# Shaping a minibinder against ribosomal protein eL30

A tryptophan projects from a helix of the target, the large ribosomal subunit protein eL30 from the Asgard group. The site around it includes a loop bearing proline, tyrosine and methionine, and a flank of lysines and arginines. The binder is a 68-residue miniprotein.

Target sequence: MSSKEEAVNLEKALRITLKTGKVIIGSKRSLKAIKKGQLRMIIKANNCPKRISSDIDKYCNEFEPKIDVYDFKGSSWDLGFLCGKPYMISVLGIVSAGDSEITKLIRG

Starting binder: GSPDYSIIFDKDRAFIKVGNQRAEIRLKSENSFILEDEKGDEVEIEREEFPVPEELKERIERFLRENQ

Folding the sequences together gives this model.
Amino acid sequence: MSSKEEAVNLEKALRITLKTGKVIIGSKRSLKAIKKGQLRMIIKANNCPKRISSDIDKYCNEFEPKIDVYDFKGSSWDLGFLCGKPYMISVLGIVSAGDSEITKLIRG
Amino acid sequence: GSPDYSIIFDKDRAFIKVGNQRAEIRLKSENSFILEDEKGDEVEIEREEFPVPEELKERIERFLRENQ
């Protein structure tokens, strides 16, 4: 899948998840959700600070069930735009994909 | 990429504006901000997650501390 096709597919799937599923926005809230076992998936922006990215990876490997971590090719501004927010999002947690196949698409 | 954004200082409040949307910027702690959109949805971001120039970050922090 090319980078342009991946970005378009992620945008479509994320819109469905935002409407029919549940997400957690922000690095701090996402880390808490990992520790509580609430997340199926984490999306990290390409400019997520190294310390935060490392903490996410550590916690995703330590807790059950294992959480898929996707390195989004766009910036935190791009991820914010996809979520309909006028601010940057370094980390997005997926609690429930809803009607989308976002977890299968990114593995794909 | 980075969108065209602007920082707006309005009386005692500060905002980041992207396109036709804006979020109010508030201090949460020494190293974090709260950004609240027009629908009232909030996110806490760490200072290092805020990808604006350091000088602008410092100006925002000073403004908010002085105008509480």

All structures and binding outcomes here come from a model, and none from measurement. Each design is built on, and compared with, the best one so far, called the template. Swaps always change binder residues.

## The binder's strands and acidic edge

What does p.Ile16Leu do in the second strand, where the isoleucine rests against target Trp77?

Prediction: Binding improves, and this design becomes the template. Leu16 keeps Trp77 and also reaches target Tyr87. Branching farther from the backbone probably lets it span both rings.

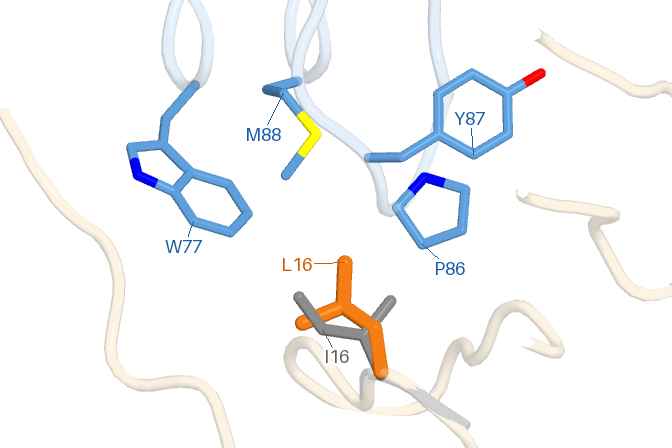
The p.Ile16Leu swap by target Trp77, Pro86, Tyr87 and Met88, with the old side chain gray, the new one orange and target residues blue. Only one of the repeated predictions is pictured each time, with dashes for its possible hydrogen bonds; the discussion ignores those that don't recur across predictions.

How does p.Glu42Thr fare in the fifth strand, where the glutamate only grazes target Arg29 and Tyr87?

Prediction: Affinity holds level, so the template stays. Thr42 hydrogen-bonds to Arg29 through backbone and side chain, while binder Gly1 loses its bond to target Asp78. The changes may offset each other.

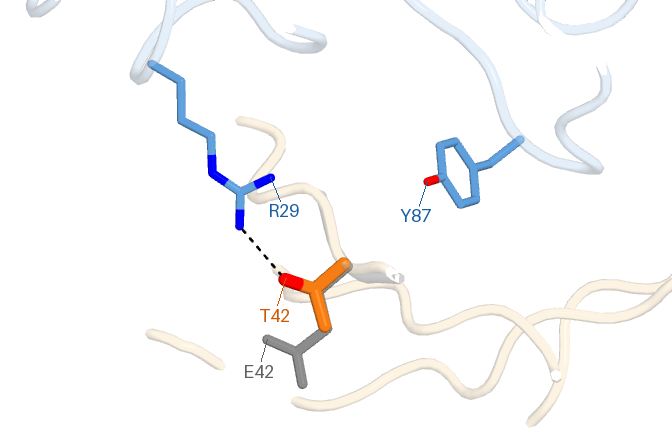
The p.Glu42Thr swap near target Arg29 and Tyr87.

What follows from p.Glu46Lys, given that this strand glutamate contacts target Lys28 and Ile52 and forms a salt bridge with Arg51?

Prediction: The modelled interaction gets weaker, and the swap is dropped. Lys46 still meets Ile52 but brings a positive charge close to Arg51, so repulsion is the likely cause.

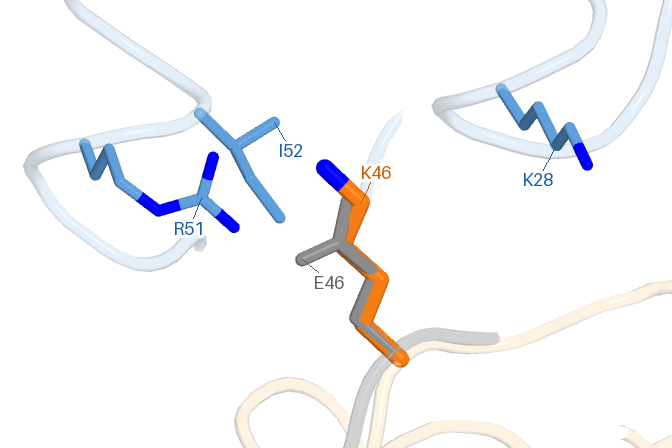
The p.Glu46Lys swap among target Lys28, Arg51 and Ile52.

How does p.Tyr5Phe affect the N-terminal loop, whose tyrosine leans on target Trp77?

Prediction: The swap is computed to be neutral and is not kept. Phe5 makes the same contact, suggesting that the hydroxyl adds little.

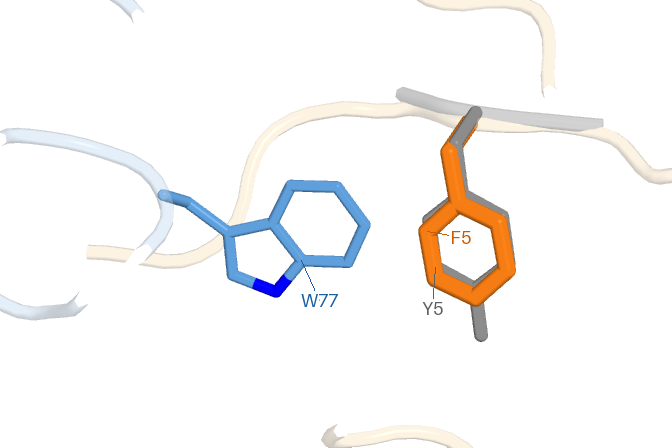
The p.Tyr5Phe swap beside target Trp77.

What about p.Glu48Asp, at a loop residue that touches target Pro49 and pairs with Arg51?

Prediction: Affinity hardly moves, and the template stands. Asp48 keeps both contacts, and binder Glu46 gains a salt bridge to target Lys28. Either acid seems able to reach Arg51.

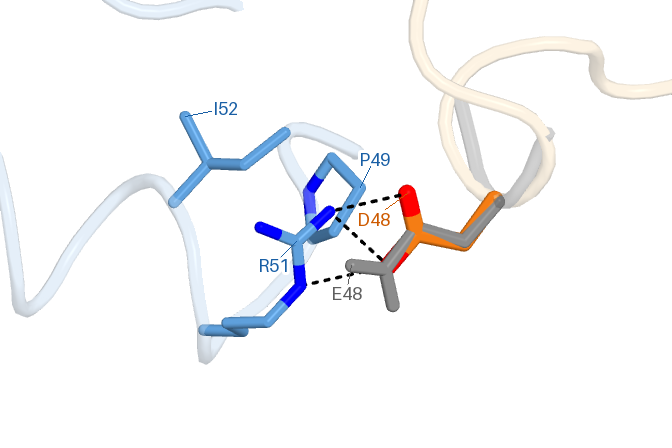
The p.Glu48Asp swap near target Pro49, Arg51 and Ile52.

## The target's proline–tyrosine loop and its surroundings

What happens with p.Gln21Ser, p.Arg22Tyr and p.Pro51Asn together? In the third strand, Gln21 lies against target Pro86 and Arg22 brushes it, while the loop proline contacts target Trp77 and Met88.

Prediction: Binding is essentially unchanged, and none is kept. Ser21 and Tyr22 meet Pro86 much as before. Asn51, which has the backbone NH that proline lacks, gains a backbone hydrogen bond to Trp77 but loses Met88, perhaps an even trade.

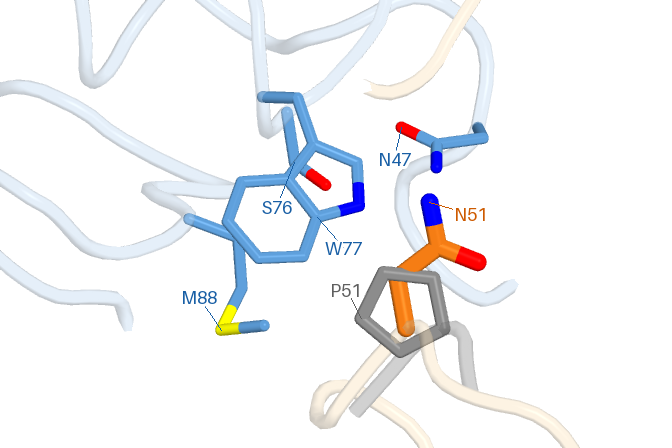
The p.Pro51Asn swap near target Asn47, Ser76, Trp77 and Met88.

How do p.Val18Thr, p.Glu42Ile and p.Glu46Asp combine? The strand valine sits on target Pro86, Glu42 skims target Arg29 and Tyr87, and Glu46 meets target Lys28, Arg51 and Ile52.

Prediction: The modelled interaction is about as strong, so the template stays. Thr18 adds Trp77 and a hydrogen bond to the Pro86 backbone, Ile42 bonds to Arg29 through its backbone, and Asp46 pairs with Lys28 and Arg51. New polar contacts may only repay the cost of shedding water.

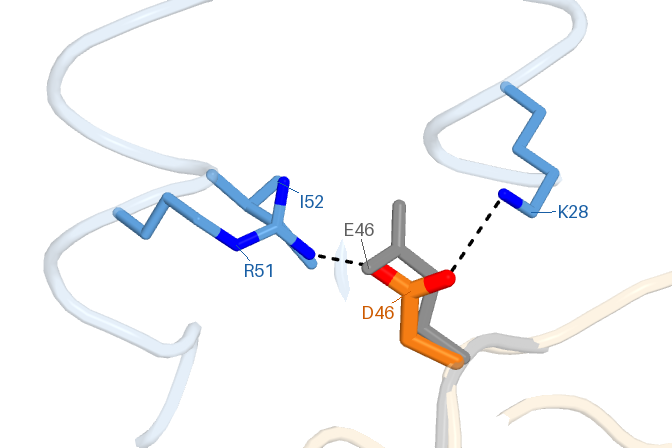
The p.Glu46Asp swap among target Lys28, Arg51 and Ile52.

What comes of p.Leu16Val, p.Glu48His and p.Glu49Asn? Leu16 spans target Trp77 and Tyr87, and Glu48 meets target Pro49 and Arg51. Its loop neighbor Glu49 hydrogen-bonds to target Ser27 and Ser90 while lying against Pro49 and Ile52.

Prediction: Affinity falls sharply, and the design is discarded. Val16 leaves both rings, His48 finds no lasting partner, and Asn49 retains only Pro49. The shorter side chains at 16 and 49 probably fall short, though blame cannot be divided.

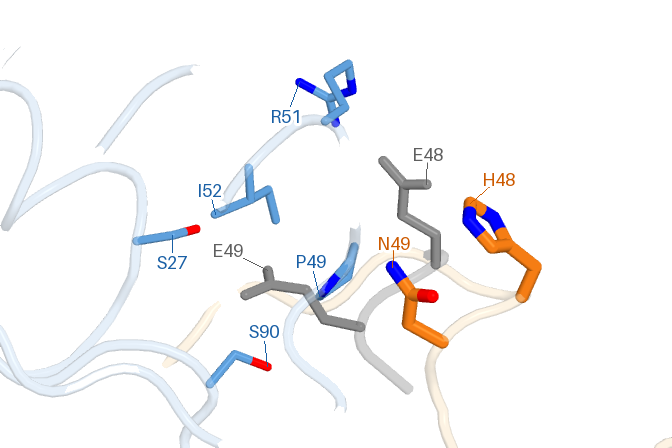
The p.Glu49Asn and p.Glu48His swaps near target Ser27, Pro49, Arg51, Ile52 and Ser90.

What results from p.Leu35Phe, p.Glu42Thr and p.Pro51Ala? Leu35, in the fourth strand, contacts target Tyr87 and Met88. Glu42 grazes target Arg29 and Tyr87, and Pro51 rests on target Trp77 and Met88.

Prediction: The set is computed to be favorable, and all three enter the template. Phe35 meets Tyr87, as binder Ala23 and Ile45 now do. Thr42 bonds to Arg29, and Ala51 touches Trp77 and bonds to it through the backbone. Closer packing around Tyr87 may help, but no swap is isolated as the cause, and Thr42 alone was neutral.

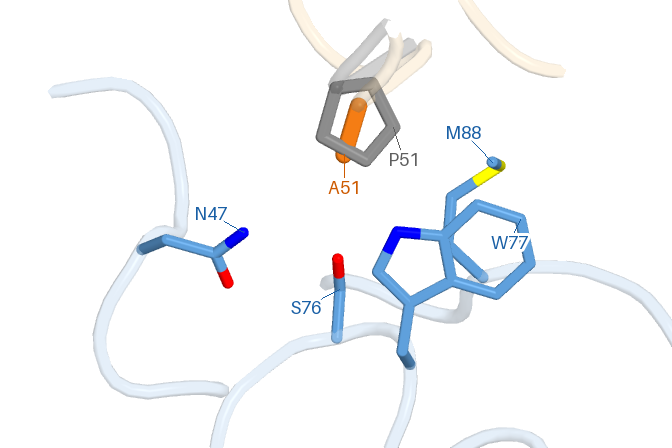
The p.Pro51Ala swap near target Asn47, Ser76, Trp77 and Met88.

## The binder loop facing the target's arginine and serines

What does p.Glu48Lys do where the glutamate touches target Pro49 and forms a salt bridge with Arg51?

Prediction: Binding stays about the same, as does the template. Lys48 keeps Pro49 and loses the bridge, which thus appears dispensable.

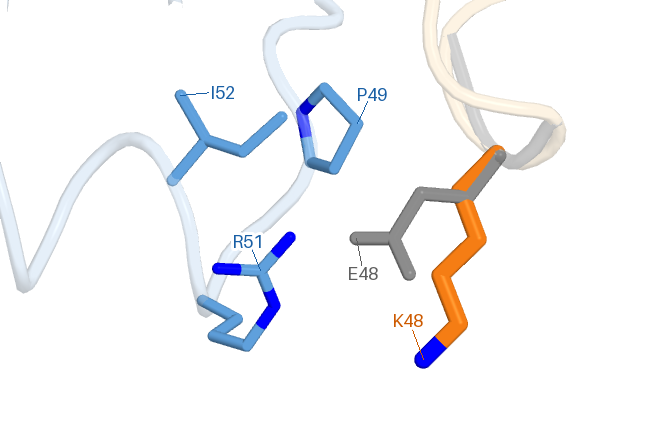
The p.Glu48Lys swap near target Pro49, Arg51 and Ile52.

How do p.Val18Ala, p.Glu48Arg and p.Glu49Leu fare? Val18 contacts target Pro86, Glu48 pairs with target Arg51, and Glu49 bonds to target Ser27 and Ser90.

Prediction: They severely impair binding and are dropped. Ala18 meets target Phe81 and Pro86, and Arg48 meets target Ile52. Leu49 preserves the glutamate's packing but cannot bond to the serines. Since position 48 tolerates lysine, those lost bonds are a leading suspect, though unproven.

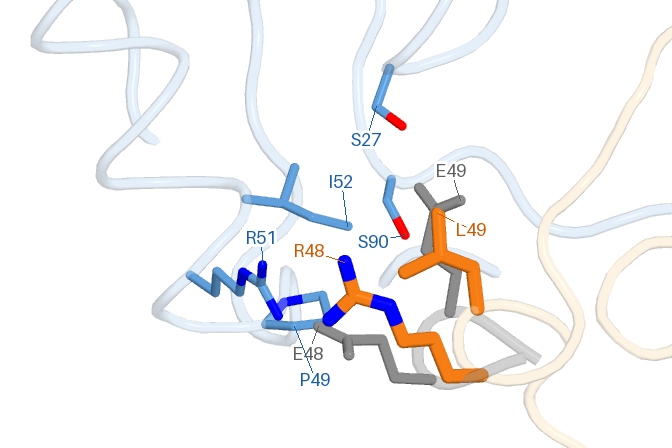
The p.Glu49Leu and p.Glu48Arg swaps near target Ser27, Pro49, Arg51, Ile52 and Ser90.

What about p.Glu46Met, p.Phe50Met and p.Ala51Ile? Glu46 meets target Lys28 and Arg51, the loop's Phe50 lies on target Met88, and Ala51 holds target Trp77.

Prediction: Affinity is little changed, and the template remains. Both methionines make only glancing contact, while Ile51 keeps the packing and backbone bond to Trp77. At 46, losing the acid seems less costly than introducing a positive charge.

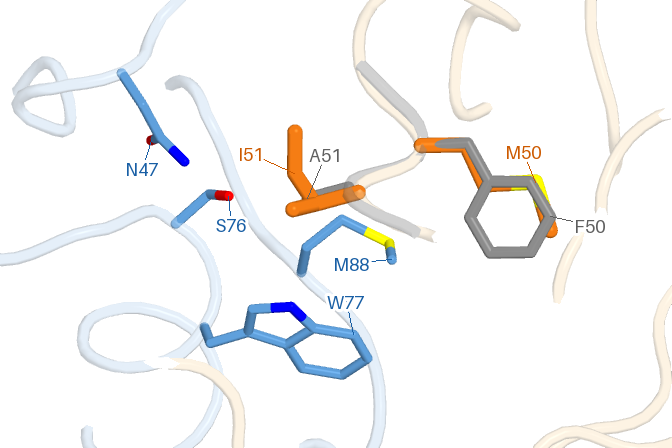
The p.Ala51Ile and p.Phe50Met swaps near target Asn47, Ser76, Trp77 and Met88.

What follows from p.Glu46Leu, p.Glu48Lys and p.Glu49Phe? The first two glutamates pair with target Arg51, and the third bonds to target Ser27 and Ser90.

Prediction: The modelled interaction gets much weaker, and the design is set aside. Its placement is too uncertain for contacts to be read. Positions 46 and 48 have each tolerated losing their acid, which points toward bulky Phe49 or the combined loss of charge.

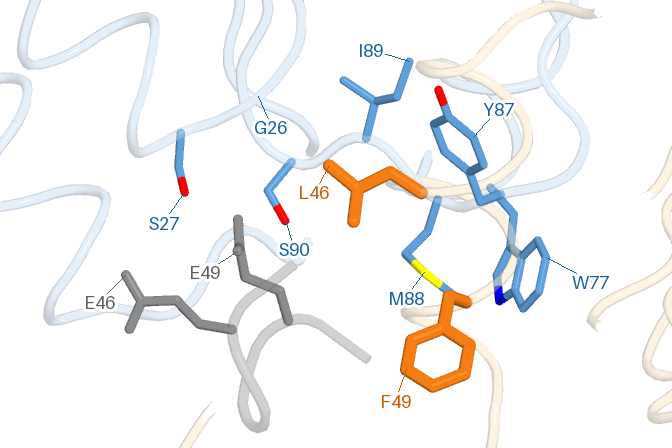
The p.Glu49Phe and p.Glu46Leu swaps overlaid on the template's pose, near target Ser27, Trp77, Tyr87, Met88 and Ser90.

## The binder's sheet and N-terminus

How does p.Ile45Leu affect a fifth-strand residue lying against target Tyr87 and Met88?

Prediction: It is computed to make little difference and is not adopted. Leu45 keeps only Met88, and binder Ala51 shifts its packing from target Trp77 to Met88. The nonpolar patch seems to absorb this rearrangement.

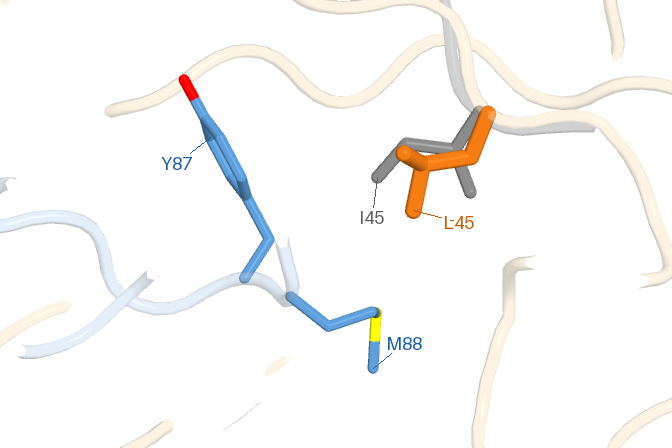
The p.Ile45Leu swap beside target Tyr87 and Met88.

What comes of p.Arg22Ala, p.Val43Ile and p.Glu48Lys? Arg22 brushes target Pro86, the strand's Val43 fits against target Ile25 and Tyr87, and Glu48 pairs with target Arg51.

Prediction: Affinity falls steeply, so the template stays. No reliable binding arrangement emerges. Lys48 alone was neutral, so Ile43 may crowd a snug spot, though Ala22 or the combination could be responsible.

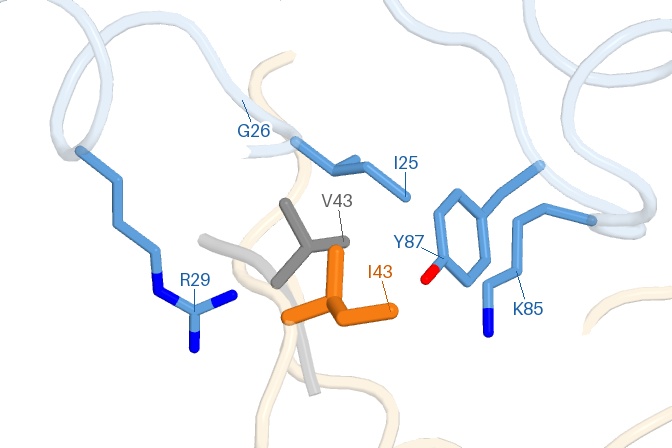
The p.Val43Ile swap overlaid on the template's pose, near target Ile25, Gly26, Arg29, Lys85 and Tyr87.

How do p.Gly1Leu, p.Asp37Tyr and p.Val52Glu combine? The terminal glycine's backbone bonds to target Ser75, the strand's Asp37 pairs with target Lys85, and the loop's Val52 skims target Trp77.

Prediction: The set is computed to be highly unfavorable and is dropped. The model cannot place this binder with confidence. Tyrosine cannot form the Lys85 salt bridge, one possible cause among three swaps.

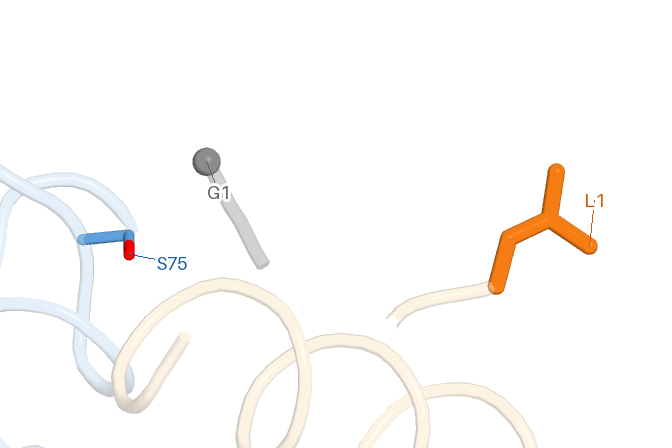
The p.Gly1Leu swap overlaid on the template's pose, beside target Ser75.

What happens with p.Ser2Val, p.Glu46Arg and p.Ala51Leu? Ser2 and Ala51 both touch target Trp77, and Glu46 meets target Lys28 and Arg51.

Prediction: Binding is greatly impaired, and the template stands. The binder shifts: Val2 moves to target Pro86, Leu51 spreads across Trp77 and the Pro86–Met88 stretch, and binder Pro3 and Tyr5 leave Trp77. Arg46 has no stable partner. Repulsion may contribute, as with Lys46.

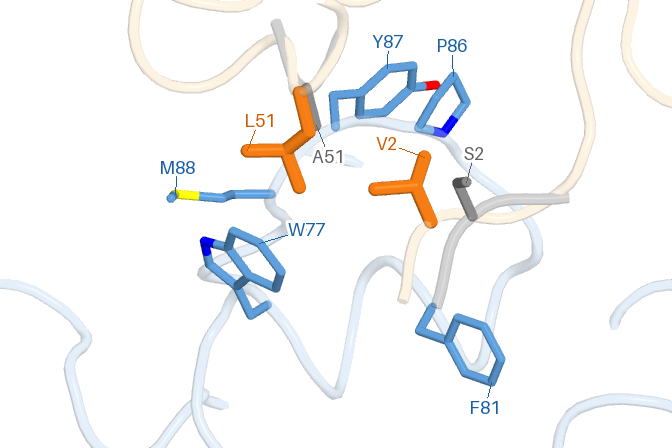
The p.Ala51Leu and p.Ser2Val swaps, with the old binder overlaid on the new pose, near target Trp77, Phe81, Pro86, Tyr87 and Met88.

What results from p.Leu16Ile, p.Arg22Tyr and p.Thr42Glu? Leu16 spans target Trp77 and Tyr87, Arg22 grazes target Pro86, and Thr42 bonds to target Arg29.

Prediction: The modelled interaction gets far weaker, with no dependable pose, and the swaps are rejected. Undoing Leu16 plausibly hurts. Yet Ile16 and Glu42 belong to the starting binder and Tyr22 was tolerated earlier, so the size of the loss is unexplained.

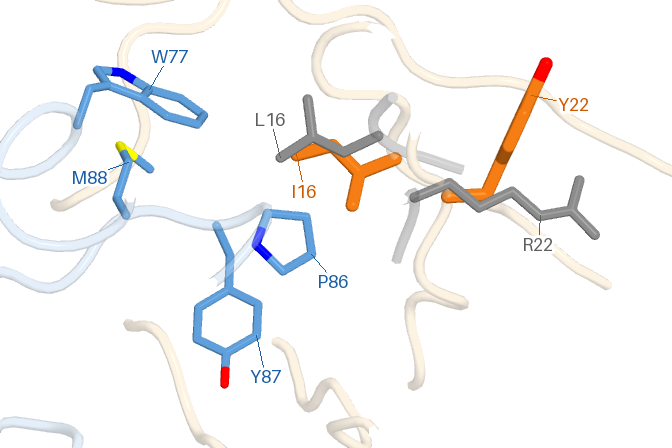
The p.Leu16Ile and p.Arg22Tyr swaps near target Trp77, Pro86, Tyr87 and Met88.

## The whole interface

The best design carries p.Ile16Leu, p.Leu35Phe, p.Glu42Thr and p.Pro51Ala. It is predicted to bind far better than the starting binder, with a confidently modelled interface.

Final binder: GSPDYSIIFDKDRAFLKVGNQRAEIRLKSENSFIFEDEKGDTVEIEREEFAVPEELKERIERFLRENQ

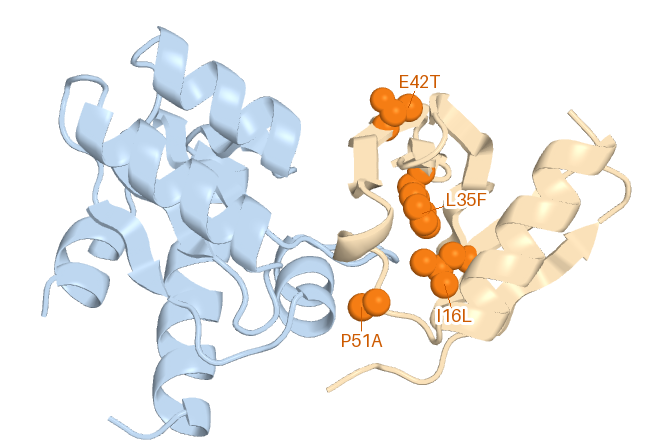
The final complex, with the target pale blue, the binder pale orange and side chains that differ from the start as orange spheres.

The predictions favor nonpolar cover for target Trp77, Pro86, Tyr87 and Met88. Leucine at binder position 16, reaching both aromatic rings, is the only gain traced to a single swap. Phe35, Thr42 and Ala51 are favored as a group, while positions 5 and 45 accept similar side chains.

On the polar side, the predictions favor keeping binder Glu49 against target Ser27 and Ser90. Binder Val43, beside target Ile25 and Tyr87, and Asp37, beside target Lys85, are also worth preserving. Every design replacing one of these three fares much worse in the model, though always with other swaps present. Binder position 48 accepts either charge. Position 46 suits an acid and tolerates methionine, but a positive charge there, next to target Arg51, is best avoided.